# A minibinder on the helical face of the Rqh1 HRDC domain

The binder covered a largely helical surface on the HRDC domain of Hus2/Rqh1, an ATP-dependent DNA helicase from Schizosaccharomyces pombe. Two helical stretches of the target presented leucine, isoleucine and valine side chains among polar and charged ones, with an acidic loop alongside.

Target sequence: IDVMTRCLKDLKLLRSNLMAIDDSRVSSYFTDSVLLSMAKKLPRNVKELKEIHGVSNEKAVNLGPKFLQVIQKFIDEKEQN

Starting design, 77 residues: SEEEEEELEELKNEVISSIVNLIAGNVEASRKLRKRAYRLAKRLAKKYSRRERRRLRVLRRVLRQNGLEEEFEEEED

Co-folded model of the target and the binder:
Amino acid sequence: IDVMTRCLKDLKLLRSNLMAIDDSRVSSYFTDSVLLSMAKKLPRNVKELKEIHGVSNEKAVNLGPKFLQVIQKFIDEKEQN
Amino acid sequence: SEEEEEELEELKNEVISSIVNLIAGNVEASRKLRKRAYRLAKRLAKKYSRRERRRLRVLRRVLRQNGLEEEFEEEED
């Protein structure tokens, strides 16, 4: 199973958990399309994340770091091979 | 109160950090954070209102759904 597919699965899992925790405030989260783009491009930081279509500056700063931490696992995996 | 909100936010952040570490593959860091979060949640549940206890229950459920407790239970099997 390729890196993009595994990454997308983990990003969707993270989104689901964040949504479950947010019981006192309703906010939008990254769409499936945005998560797919993240899994394809593997952004390393908030600046690269902002370049993805559909990512607002607010979400990139407030939600992005958590998703970037998961993405970094896959970046590290590729670089060690 | 303001103090109560700060403590619940700290717990929420610790639960989130546990989940992020688990998904990122940092299993031991995730486990340590989960244990700490459960202890804190238990103390706060005794100290604070019914509303905060409901939020604490949700946070514990999210940890359980990410398999940290299931991981330990399967090891026992």

Binder helix 1 supplied most of the starting interface. Its Lys12 lay against target Ile21, Ile16 against Leu18 and Lys66, Ile19 against Asn17, Val20 against Lys66 and Gln69, and Ala24 against Gln69. Binder Ile23 nestled among target Asp10, Leu13, Leu14 and Val70, and its backbone hydrogen-bonded to Lys73. From binder helix 3, Leu59 and Val62 met target Ile21, while Asn66 in the following loop hydrogen-bonded to target Asn17.

Each step made substitutions in the current lead, the best design up to that point, and was compared with it. All structures and effects described here came from computation, and none was measured experimentally.

## The contact face of helix 1

The first step, I16T/S17R/I23L, gave a slight predicted gain and became the current lead. Binder Thr16 kept target Lys66 but no longer reached Leu18. Leu23 gave up target Asp10 while retaining Leu13, Leu14, Val70 and the backbone bond to Lys73, so an aliphatic side chain still covered this hydrophobic patch. Binder Val15 picked up target Ile21, and position 17 had no lasting contact before or after. No single substitution could be credited.

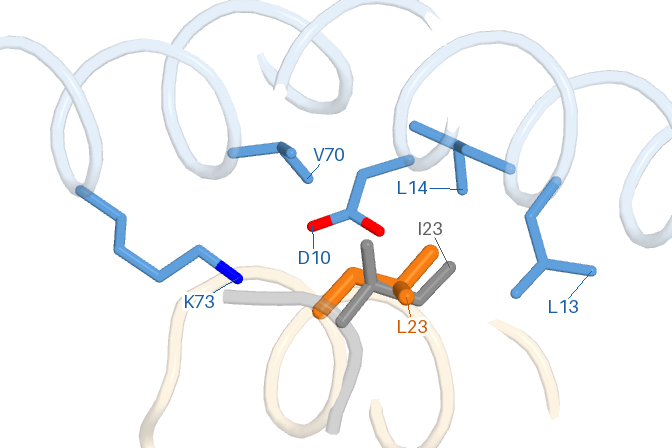
I23L, with the old side chain in gray, the new one in orange, and target Asp10, Leu13, Leu14, Val70 and Lys73 in blue. Each close-up shows one of several predicted models, with close polar atoms joined by dashes; some don't hold up in repeat predictions, and the text doesn't count them.

With V15F/I19Q, predicted affinity fell sharply. Binder Phe15 touched target Asn17 as well as Ile21, and Gln19 added a hydrogen bond to its packing against Asn17. However, binder Leu59 and Val62 came off target Ile21, and Asn66 lost its bond to Asn17. The larger side chains may have displaced helix 3, a cost that new contacts, including a salt bridge from binder Lys12 to target Asp22, did not offset.

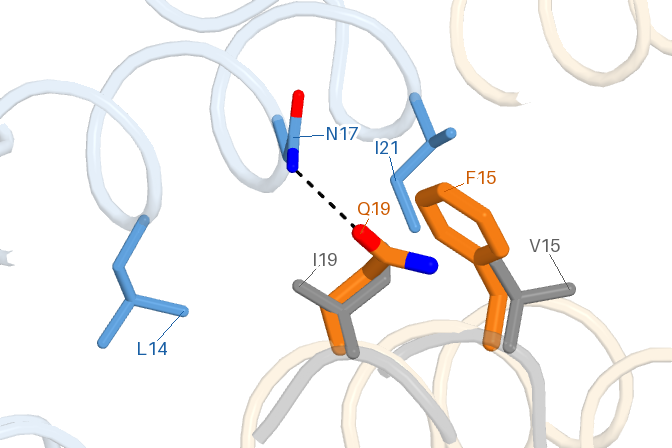
V15F/I19Q beside target Leu14, Asn17 and Ile21.

T16I/I19V was predicted to impair binding. Binder Ile16 reached target Leu18 and Ile21 in addition to Lys66, and Val19 stayed on Asn17. Binder Val15 lost target Ile21, though, and Lys12 came near the like charge of target Arg25. Those changes may have outweighed the extra packing and a new salt bridge from binder Arg54 to target Asp23.

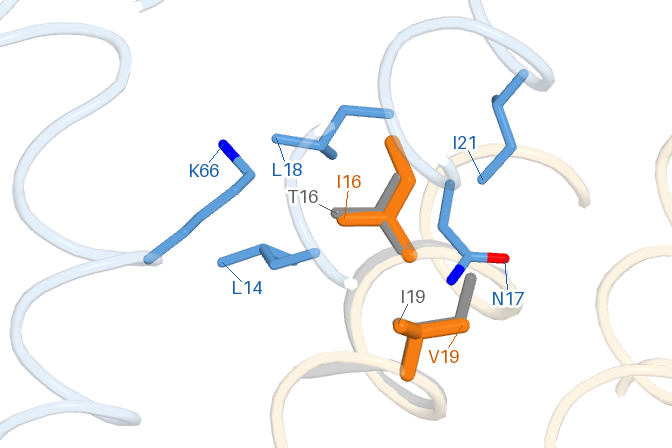
T16I/I19V with target Leu14, Asn17, Leu18, Ile21 and Lys66.

For I19S/A24G, the predicted effect was negative. Binder Ser19 traded packing against target Asn17 for a hydrogen bond, and Gly24 only grazed Gln69, Val70 and Lys73, where alanine had rested on Gln69. Binder Val62 and Asn66 lost their target partners. As with glutamine, a polar residue at 19 may have competed with Asn66 for target Asn17, although glycine could also have weakened the helix.

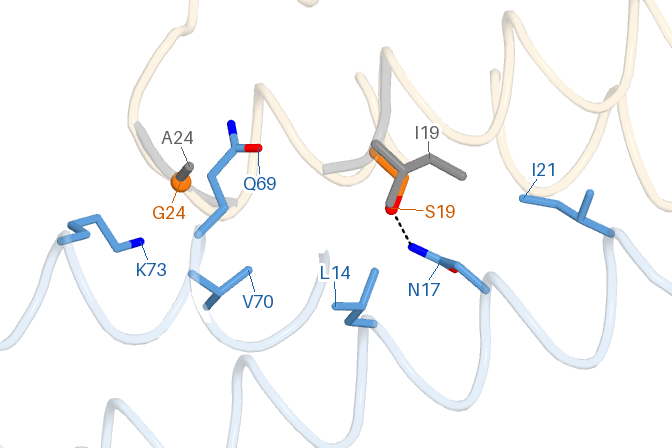
I19S/A24G with target Leu14, Asn17, Ile21, Gln69, Val70 and Lys73.

## The periphery and the target's acidic loop

L22Y/E73D left predicted affinity essentially unchanged and was not kept. Neither binder position engaged the target steadily, before or after. Elsewhere, binder Lys12 and Arg55 formed salt bridges with target Asp23, while Ala24 slipped off Gln69.

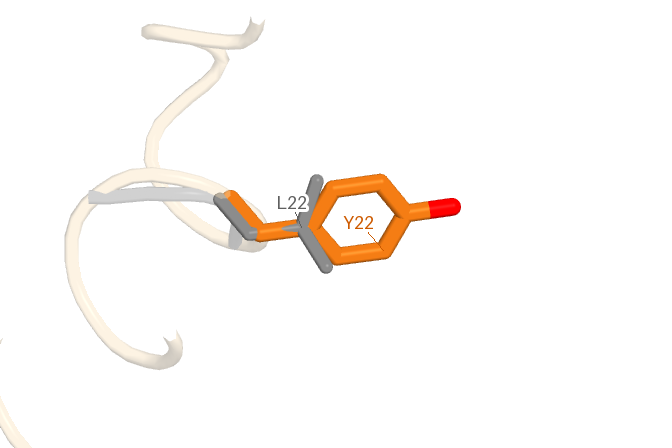
L22Y, with no target residue near enough to be drawn.

S30A/Q65E was likewise neutral in the prediction, so the current lead stood. Both positions lacked a persistent target contact in either form. The same bridges to target Asp23 appeared, again without evident benefit.

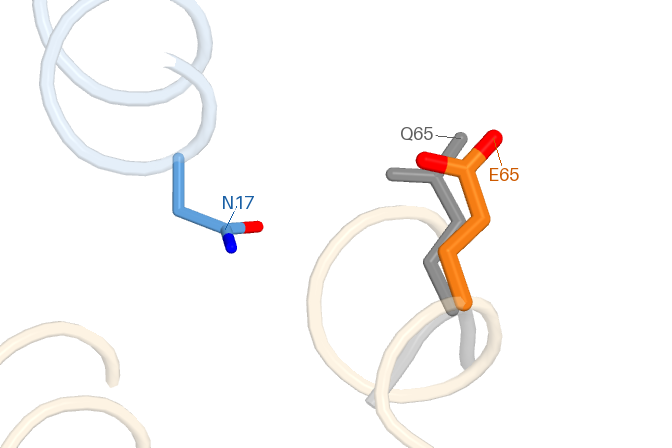
Q65E near target Asn17.

K32E/Y38F brought a predicted gain and was carried forward. Both residues sat on binder helix 2, and neither made a stable target contact before or after. Binder Lys12 and Arg55 bridged to target Asp23, but they had also done so in the neutral steps, so the contacts did not explain the gain. An effect on the binder's own fold was possible.

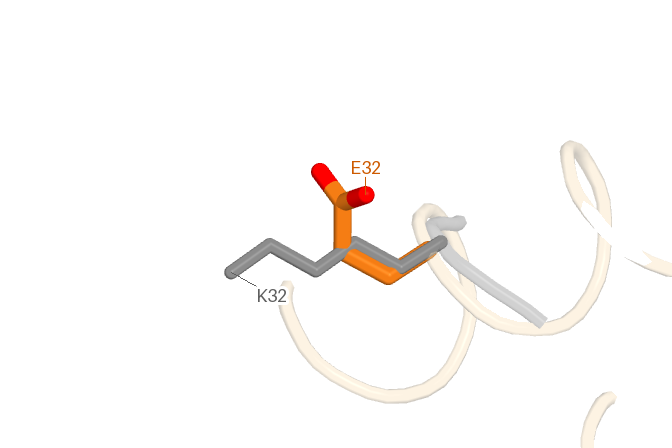
K32E, with no target residue within drawing distance.

## Along helix 1 and across to helix 3

A24W/R55H produced a large predicted loss. Where binder Ala24 had sat against target Gln69, tryptophan hydrogen-bonded to that residue's backbone and leaned on Gln72 and Lys73. Binder Val20 lost target Lys66 and Leu23 lost Val70, suggesting that the indole had levered helix 1 out of position. His55 dropped arginine's bridge to target Asp23, and the Lys12 bridge went too. New helix 3 contacts with target Ala20 and Ile21 did not compensate.

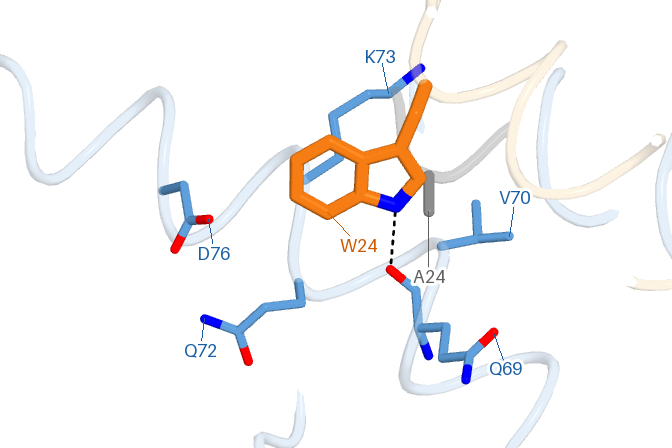
A24W among target Gln69, Val70, Gln72, Lys73 and Asp76.

After K12Y/T16L, predicted affinity fell. Binder Tyr12 kept target Ile21 and exchanged the Asp23 salt bridge for contacts with Asp22 and Arg25, including a hydrogen bond to Asp22. Leu16 touched target Ile21 as well as Lys66, and binder Val15 lost Ile21, just as it had when isoleucine was restored at 16. A larger residue there may have crowded Val15. Target Arg25 also gained a salt bridge with binder Glu9 but lay near the like charge of Arg55.

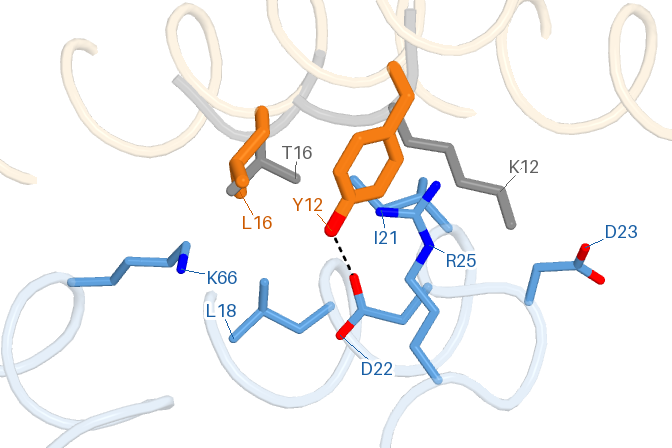
K12Y/T16L with target Leu18, Ile21, Asp22, Asp23, Arg25 and Lys66.

K12W/I19M/V20W was predicted to impair binding severely. The replaced binder residues had covered target Ile21, Asp23, Asn17, Lys66 and Gln69. The variant could not be placed reliably on the target, so no new contacts could be read, though excess bulk on this face was a plausible cause.

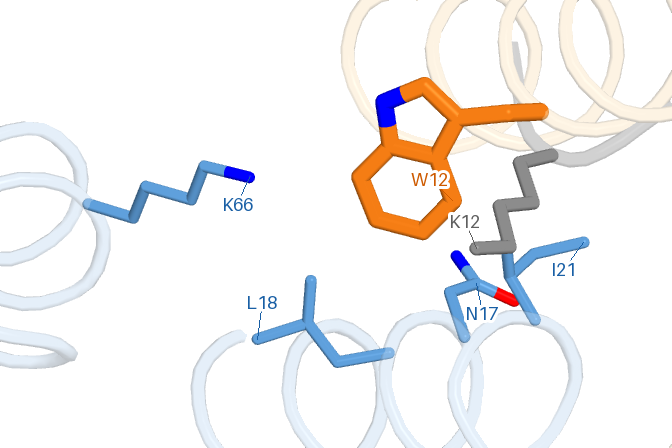
K12W with target Asn17, Leu18, Ile21 and Lys66, the previous binder superposed on the new pose.

I19V/L23I made no appreciable difference to predicted binding and was set aside. Binder Val19 held target Asn17, while Ile23 kept all of leucine's contacts and added Asp10. Binder Asn21 and Ala24 gained target Gln69 and Val70 respectively, whereas the Asp23 bridges and the contact of Leu59 with Ile21 disappeared. The hydrophobic patch appeared to accept either isomer at binder position 23.

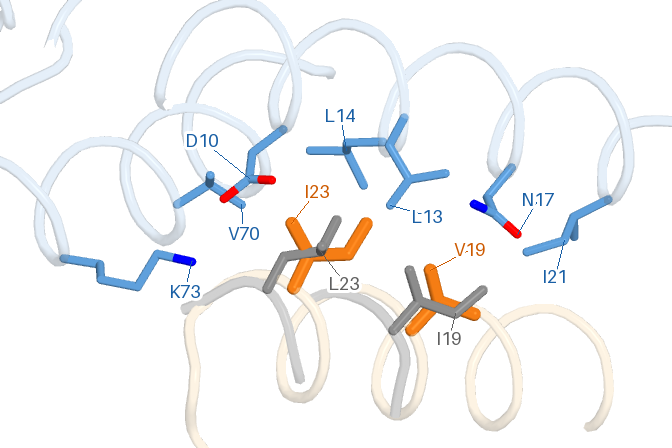
I19V/L23I with target Asp10, Leu13, Leu14, Asn17, Ile21, Val70 and Lys73.

The predicted effect of T16Y/I19W/A24N was strongly negative. The smaller binder residues had rested on target Lys66, Asn17 and Gln69, and with their replacements no trustworthy binding position emerged. Aromatic rings in the middle of the contact face probably left too little room for the helices to meet.

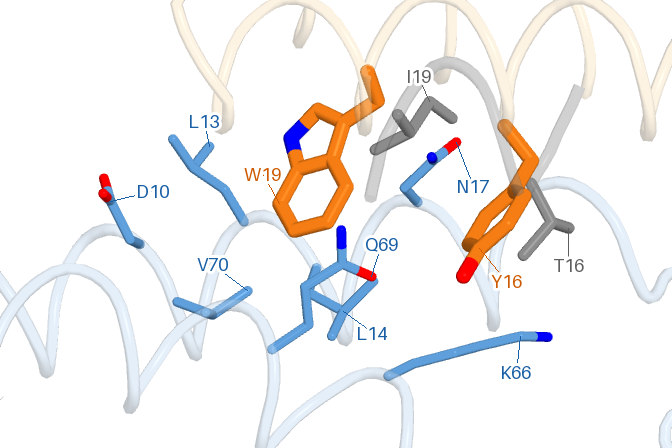
T16Y/I19W with target Asp10, Leu13, Leu14, Asn17, Lys66, Gln69 and Val70.

## The supporting scaffold and the contact with target Asn17

L11A/K42R lowered predicted affinity steeply. Neither binder position had a steady target contact in either design, yet Val15 left target Ile21 and the Asp23 bridges broke, while Val62 gained Asn17. Leu11 may have braced the binder's helices against one another, but its effect was not separated from that of K42R.

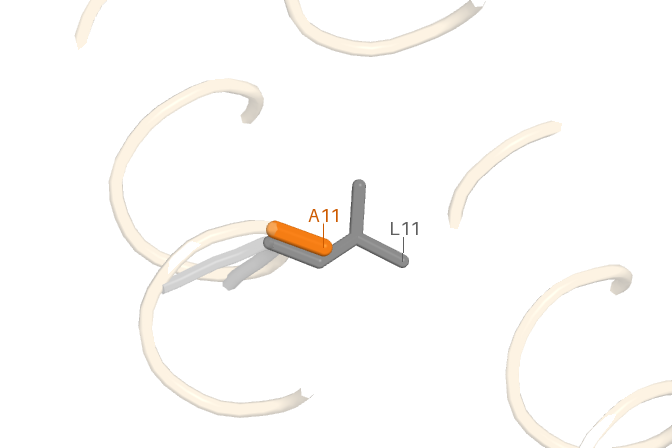
L11A, with no target residue close enough to appear.

With I19V/A29S, predicted binding held level, and the current lead was retained. Binder Val19 lay against target Asn17 as isoleucine had, and Val62 also reached Asn17. Position 29 on helix 2 had no regular target partner as alanine or serine.

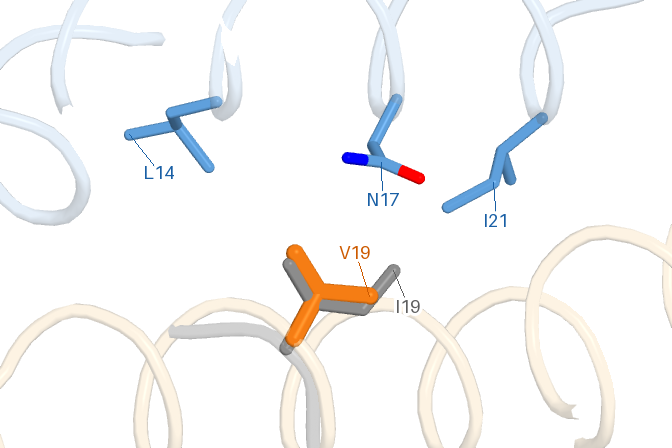
I19V beside target Leu14, Asn17 and Ile21.

I19V/L68P was predicted to improve binding and became the current lead. Binder Val19 again preserved the contact with target Asn17, and loop position 68 made no sustained contact as leucine or proline. Because I19V had brought no gain in its other pairings, proline was the likelier contributor, perhaps by stiffening the loop. It was never tested alone, and the contacts offered no explanation.

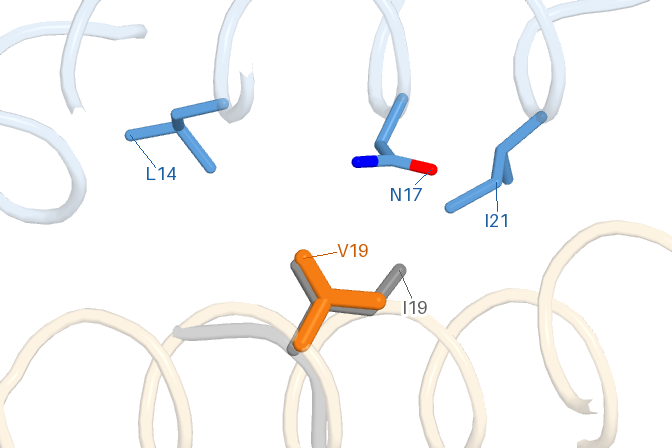
I19V with target Leu14, Asn17 and Ile21.

## The interface as a whole

The best design combined I16T/S17R/I19V/I23L/K32E/Y38F/L68P and showed a large predicted gain over the start, with a confidently modelled interface.

Final sequence: SEEEEEELEELKNEVTRSVVNLLAGNVEASRELRKRAFRLAKRLAKKYSRRERRRLRVLRRVLRQNGPEEEFEEEED

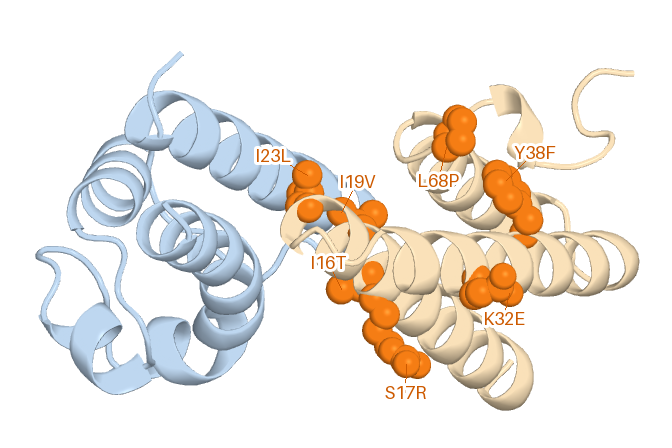
The whole final complex, with the target in pale blue, the binder in pale orange, and side chains that differ from the start as orange spheres.

The predictions favored compact side chains along binder helix 1. Leucine or isoleucine at 23 covered target Leu13, Leu14 and Val70, with a backbone bond to Lys73, and in the final model leucine reached Asp10 too. Valine or isoleucine at 19 suited target Asn17, leaving it free to hydrogen-bond with binder Asn66. Binder Thr16, Val20 and Ala24 fitted against target Lys66 and Gln69, while Lys12, Val15, Leu59 and Val62 surrounded target Ile21. The positive charges of binder Lys12 and Arg55 complemented target Asp23, although those bridges alone did not track predicted affinity.

The predictions disfavored combinations that put aromatic residues on the contact face, polar residues at 19, larger residues than threonine at 16, glycine at 24 or alanine at 11. Extra contacts often came at the expense of existing ones, and the clearest predicted gains left the contact face nearly intact while changing the scaffold around it.